Scientist: The target is the regulatory protein RecX from Gammaproteobacteria.

Its sequence is: MSADAAQLAKDIRRSAMDLLARREHGFTELTRKLAGRFPQELVIEALIRLREERLQSDDRFVESYVYSRQQRGYGPVRIKSELFQKGIDSELIGQYLLEQDDHWDELAKEVKERKFGASAPRDNKERARQTRFLAQRGFSMSQIYSSFSSS

The starting minibinder is: QPDSYPLEYVIILAKRKFYEDPKPDKDGILSTTIYANDINYYDVKYDIKTKKFDVLYYGPEGNKYLEYDDN

Every structure and binding effect here is a computational prediction, not a measurement.

The first round makes the binder edit Y19R. What happens?

Colleague: Y19 sits in a loop and rests against the target's A21 and R22. With arginine there, predicted binding is about the same, so the starting design remains the baseline. R19 still lies against R22 but loses A21, and it brings two positive charges close together. The position seems to tolerate both changes.

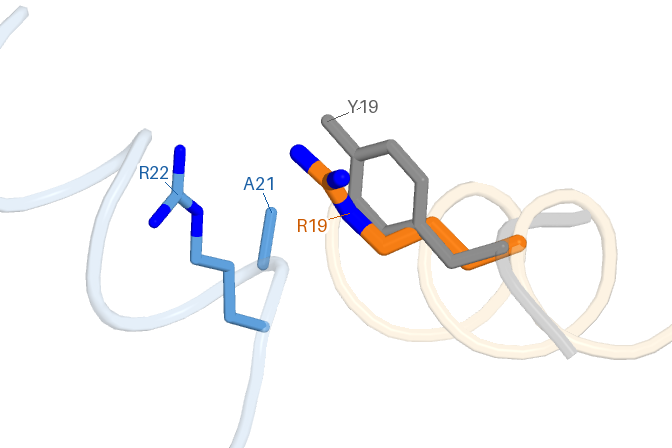
Y19R beside target A21 and R22, with the old side chain in gray, the new one in orange and target residues in blue. Dashes in these pictures mark polar contacts in a single prediction; the text follows the consensus of the predictions, so the two can differ.

Scientist: What about E8S, in the binder's first helix?

Colleague: E8 forms a salt bridge with target R13 and leans on M17 and L55, though it is also near the like-charged E53. The edit is predicted to weaken binding and is dropped. The variant has no reliable bound arrangement, but serine is probably too short to replace those contacts, and it has no charge to offer R13.

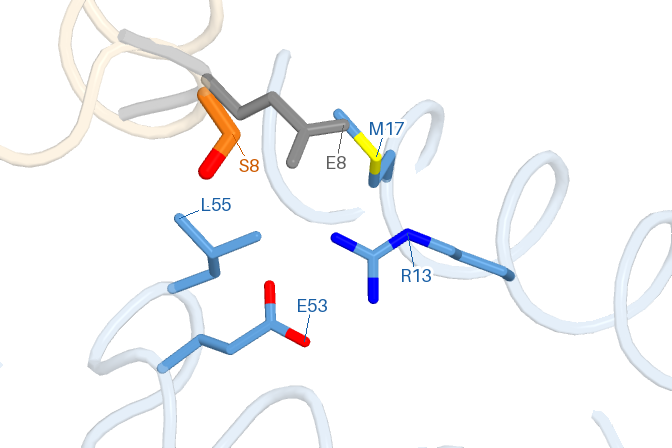
E8S laid onto the earlier design's pose, with target R13, M17, E53 and L55.

Scientist: And I12L together with D70Y?

Colleague: I12, on the same helix, nestles against the target's L20 and L55, while D70, in a loop, makes a backbone hydrogen bond to target R14. By the model, this variant is less likely to bind, so neither edit stays. Its placement is uncertain. Leucine branches differently and may fit the hydrophobic patch less well, but the bulky tyrosine could equally be responsible.

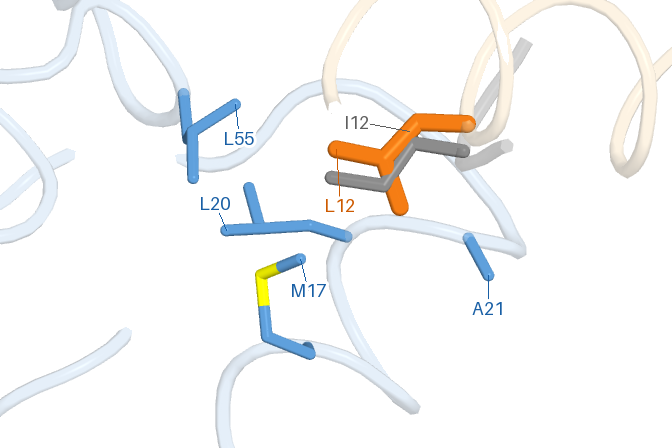
I12L with target M17, L20, A21 and L55.

Scientist: The next round pairs P24Y with Y68D. What do those residues touch?

Colleague: Very little. P24, in a loop, has no lasting contact with the target, and Y68, on the fourth strand, only grazes target M17. The predicted effect is negative, and the baseline stands. No dependable complex emerges. Losing a loop proline or putting aspartate in a strand might unsettle the binder's fold, though the two effects cannot be separated.

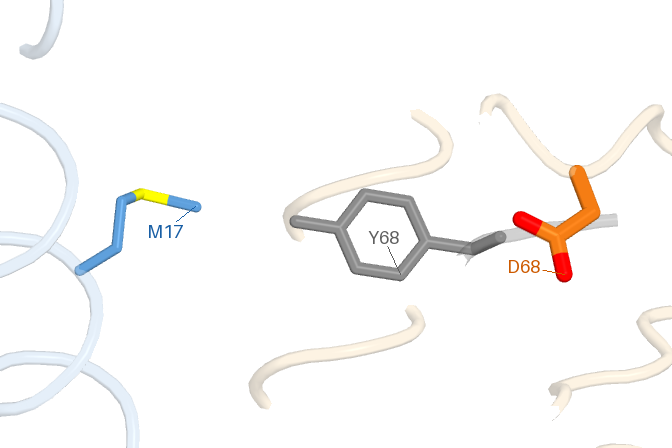
Y68D near target M17.

Scientist: How do E8Y and Y9R fare together?

Colleague: E8 has its salt bridge to target R13 and its contacts with M17 and L55. Its helix neighbor Y9 hydrogen-bonds to target E24 and R60 and lies against R60. The pair is predicted to weaken binding and is set aside. The new contacts are unclear. Plausible causes include the lost salt bridge and a positive charge placed beside R60.

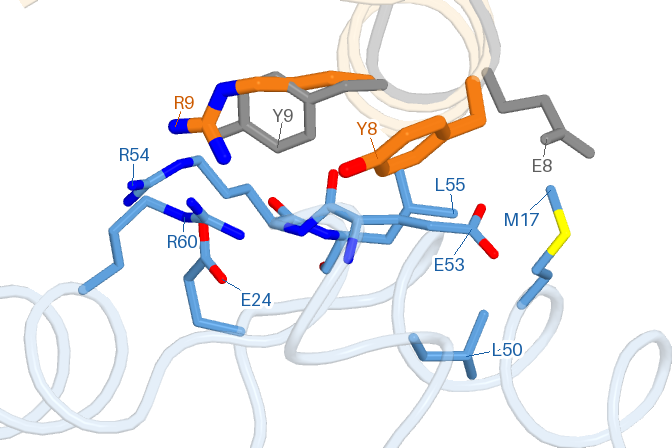
E8Y and Y9R laid onto the earlier design's pose, with target residues including M17, E24, L55 and R60.

Scientist: What about Y9H with D70Q?

Colleague: These replace the tyrosine that bonds to target E24 and R60 and the aspartate with the backbone bond to R14. Binding becomes less likely, by the model, so the baseline is unchanged. The binder cannot be placed with confidence. The smaller histidine ring may cover R60 less well, but D70Q could also contribute.

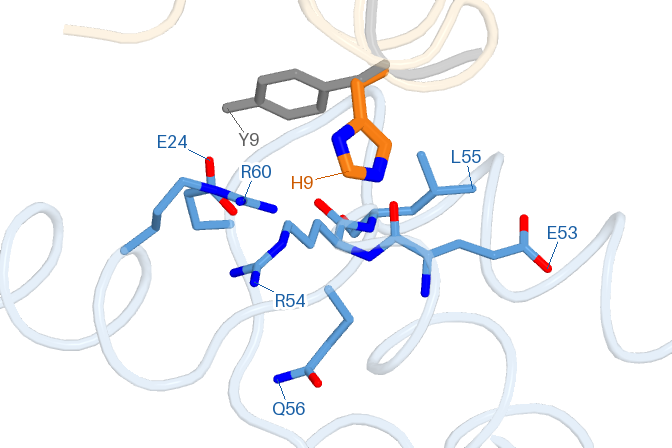
Y9H laid onto the earlier design's pose, with target residues including E24, L55 and R60.

Scientist: Next is I39K. Where does that sit?

Colleague: In a binder loop, where I39 makes no persistent contact with the target. The edit is predicted to strengthen binding, and this design becomes the baseline. K39 does not engage the target either, so contacts don't explain the gain. If the site is exposed to water, lysine may suit it better than a hydrophobic side chain.

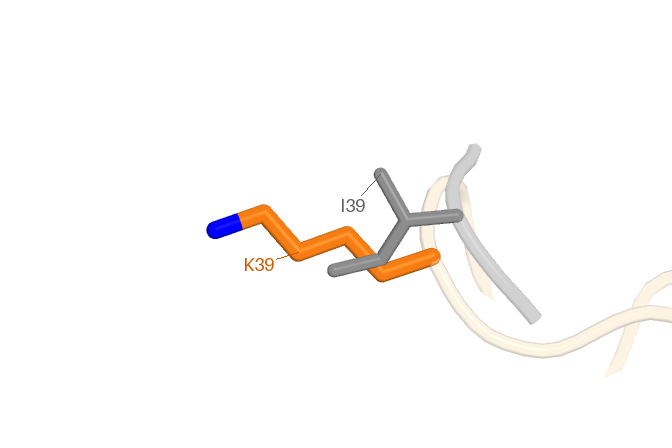
I39K, with no target residue close enough to be drawn.

Scientist: And Y57H?

Colleague: Y57 is on the binder's third strand, off the interface. Here the predicted effect is positive, so Y57H joins I39K in the baseline. The histidine also stays clear of the target. Any benefit is presumably indirect, perhaps through the binder's own fold.

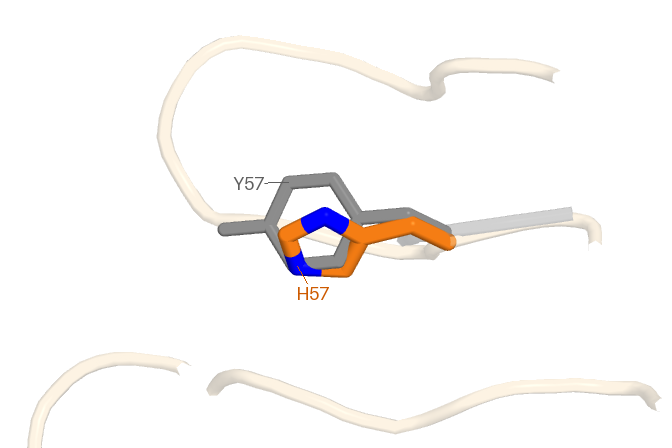
Y57H, with no target residue near enough to show.

Scientist: What happens when Y19R is combined with L56Q?

Colleague: Y19 rests on target A21 and R22, and L56, on the third strand, has no regular target partner. The model makes this variant more likely to bind, and both edits are carried forward. R19 again lies against R22 despite their like charges, while Q56 stays off the interface. Y19R alone made little difference earlier, which hints at L56Q or the combination, but the baseline has changed since then and L56Q is not tested alone.

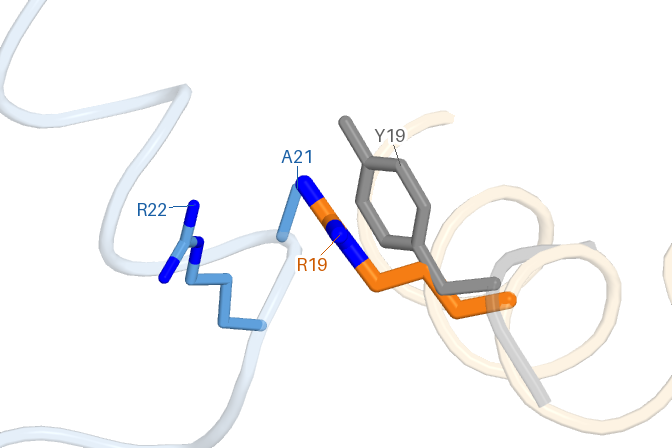
Y19R with target A21 and R22.

Scientist: What does D3S do?

Colleague: D3 lies in the loop at the binder's N-terminus, without a stable target contact. Predicted binding hardly moves, and the edit is not kept. S3 brushes target R54, while the binder's P2 loses its contact with R54 and R19 loses its contact with R22. These peripheral contacts may count for little.

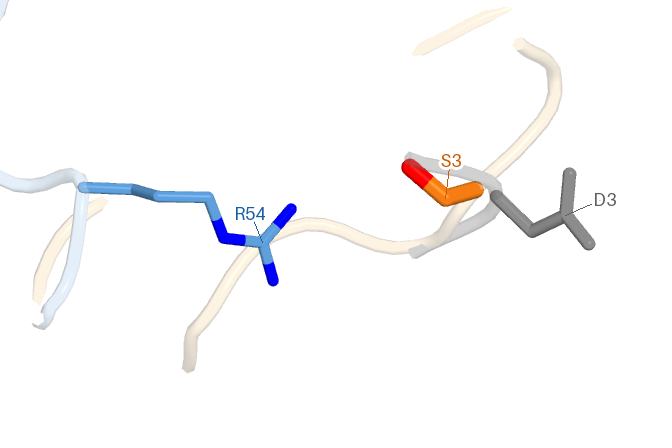
D3S near target R54.

Scientist: And R19K?

Colleague: R19 lies against target R22, positive charge beside positive charge. The predicted effect is roughly neutral, so the baseline keeps arginine. Lysine settles against target A21 instead, and the binder's P2 comes away from target R54. Tyrosine, arginine and lysine all appear acceptable at this position.

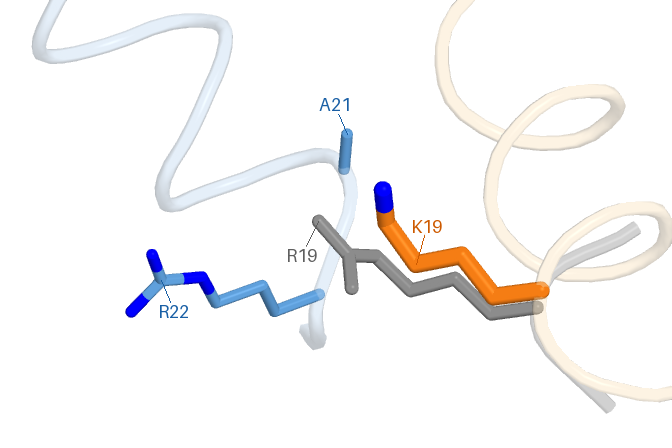
R19K beside target A21 and R22.

Scientist: How about D3S along with E20P?

Colleague: Both are binder loop residues, and neither holds on to the target. Together the edits are predicted to strengthen binding, and both enter the baseline. Neither new residue gains a lasting contact, and the binder's P2 loses target R54, so the interface offers no explanation. Since D3S alone was neutral on the same baseline, the gain points to E20P, by itself or in concert with S3. Proline restricts the backbone and might steady the loop after the first helix.

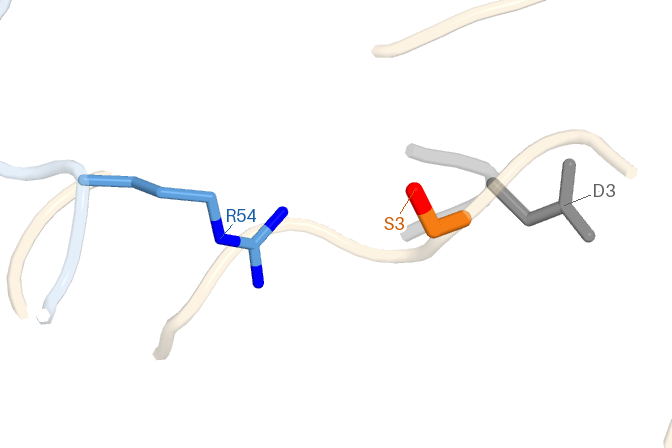
D3S with target R54.

Scientist: The next round is R16N. What is that arginine doing?

Colleague: From the first helix, R16 forms a salt bridge with target E24, hydrogen-bonds to the backbone of L20, and lies along A21, R22, R23 and E24. Asparagine is predicted to weaken binding greatly and is rejected. The model finds no convincing way to seat the variant. A short, neutral side chain probably cannot span that stretch or pair with the charge on E24.

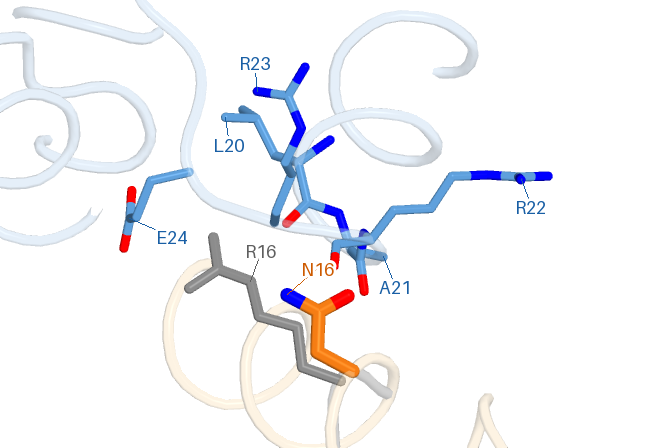
R16N laid onto the earlier design's pose, with target L20, A21, R22, R23 and E24.

Scientist: What about E8G?

Colleague: That removes the side chain that pairs with target R13 and rests on M17 and L55. The predicted effect is negative, so E8 stays. Glycine only skims M17 and L55, and the salt bridge is gone. As with serine, relief from the nearby negative charge of target E53 apparently fails to cover the loss. Glycine may also loosen the helix.

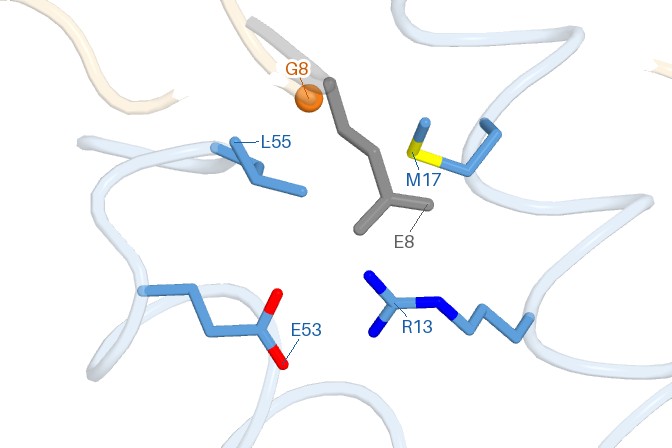
E8G with target R13, M17, E53 and L55.

Scientist: And R16M?

Colleague: Methionine is long and flexible, like the arginine that runs along target A21 to E24 and bonds to L20 and E24. By the model, the variant is far less likely to bind, and the baseline holds. No trustworthy pose is available, but length alone seems insufficient. Methionine can neither form the salt bridge nor donate the hydrogen bond.

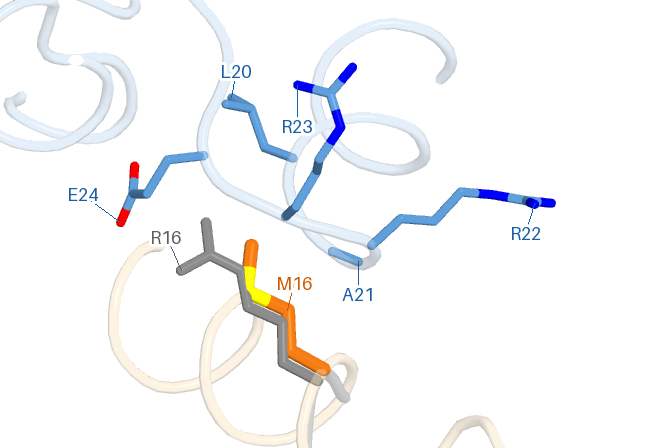
R16M laid onto the earlier design's pose, with target L20 through E24.

Scientist: What does Y9F change?

Colleague: It removes only the hydroxyl. In the baseline, Y9 hydrogen-bonds to target E24 and R60 and sits against L55 and R60. Predicted binding is essentially unchanged, and tyrosine is retained. F9 loses the hydrogen bonds but still presses against L55 and R60, which suggests that the ring supplies most of this position's value.

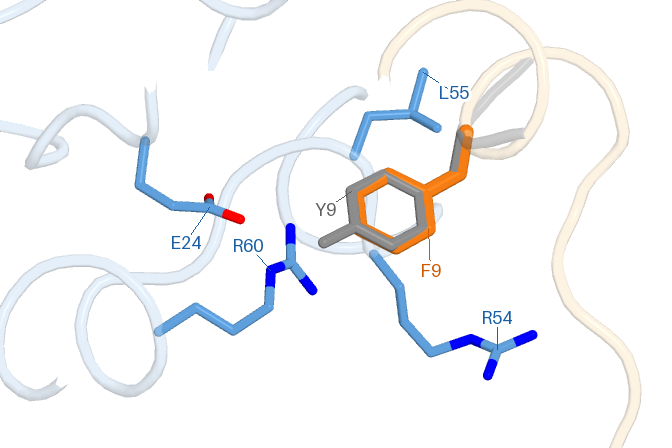
Y9F with target E24, R54, L55 and R60.

Scientist: And Y9E, at the same position?

Colleague: This puts a negative charge where tyrosine meets target L55, R60 and E24. The predicted effect is strongly negative, and the edit is discarded. The bound geometry is unresolved. Glutamate could in principle pair with R60, but it lacks the ring's broad surface and may be repelled by E24.

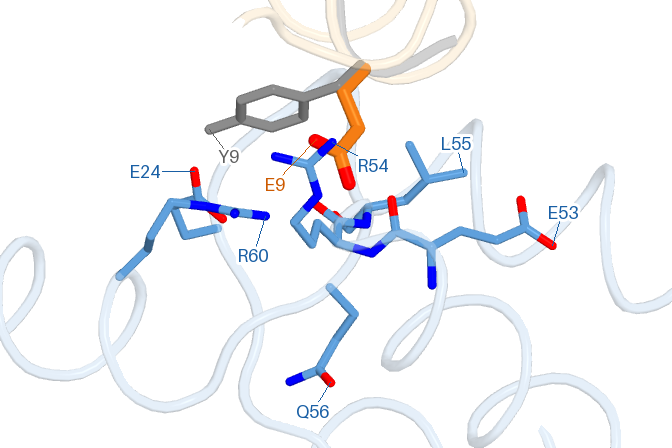
Y9E laid onto the earlier design's pose, with target residues including E24, L55 and R60.

Scientist: How does R16L turn out?

Colleague: A branched hydrophobic side chain replaces the arginine that bonds to target E24 and the L20 backbone. This is predicted to weaken binding sharply, so R16 remains. The variant has no well-defined position on the target. Like asparagine and methionine, leucine lacks a positive, hydrogen-bonding tip on a long chain, which is probably what this site needs.

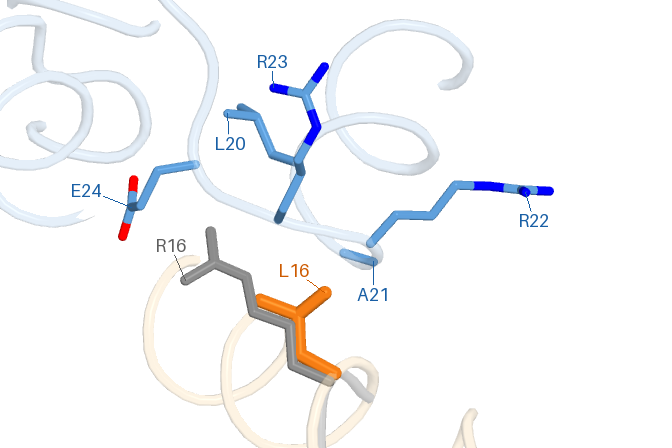
R16L laid onto the earlier design's pose, with target L20 through E24.

Scientist: Which design is best overall?

Colleague: The one carrying D3S, Y19R, E20P, I39K, L56Q and Y57H.

Its sequence is: QPSSYPLEYVIILAKRKFRPDPKPDKDGILSTTIYANDKNYYDVKYDIKTKKFDVQHYGPEGNKYLEYDDN

By the model, it is far more likely to bind than the starting design, and its interface is predicted with confidence. Of the changed residues, only R19 keeps up a contact with the target, so the gain appears largely indirect.

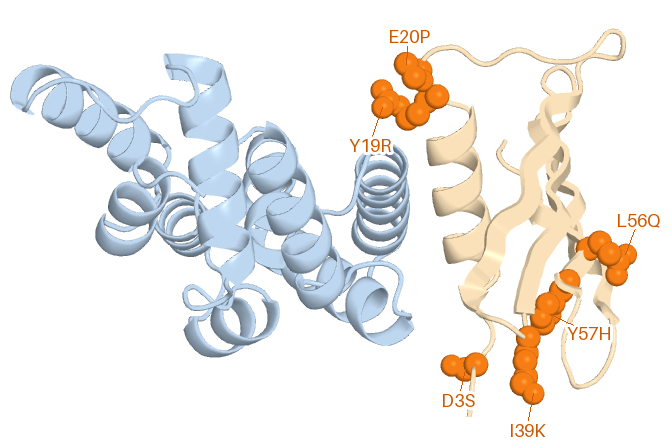
The final complex, with the target in pale blue, the binder in pale orange and side chains that differ from the start as orange spheres.

Scientist: So what does this target want from a binder?

Colleague: The predictions favor a helix laid across the target's M17, L20, A21 and L55, with charged partners for R13 and E24. The clearest preference is arginine at binder position 16, reaching target E24 and the L20 backbone. Position 9 favors an aromatic ring, tyrosine or phenylalanine, against target L55 and R60. Position 8 favors glutamate, which pairs with target R13 and is long enough to cover M17 and L55. The binder's I12 supplies the hydrophobic center, though its only replacement came with another edit.

Around that core, the binder's P6 meets target R54, K15 meets A21, and D70 makes a backbone bond to R14, but their separate contributions are untested. Position 19 is permissive.

The predictions argue against short or neutral replacements for R16, a negative charge at position 9, and very small residues at position 8. They favor keeping that helix face intact and exploring the loops and strands away from it, with some care, since the pair P24Y and Y68D is predicted to weaken binding even though those positions hardly reach the target.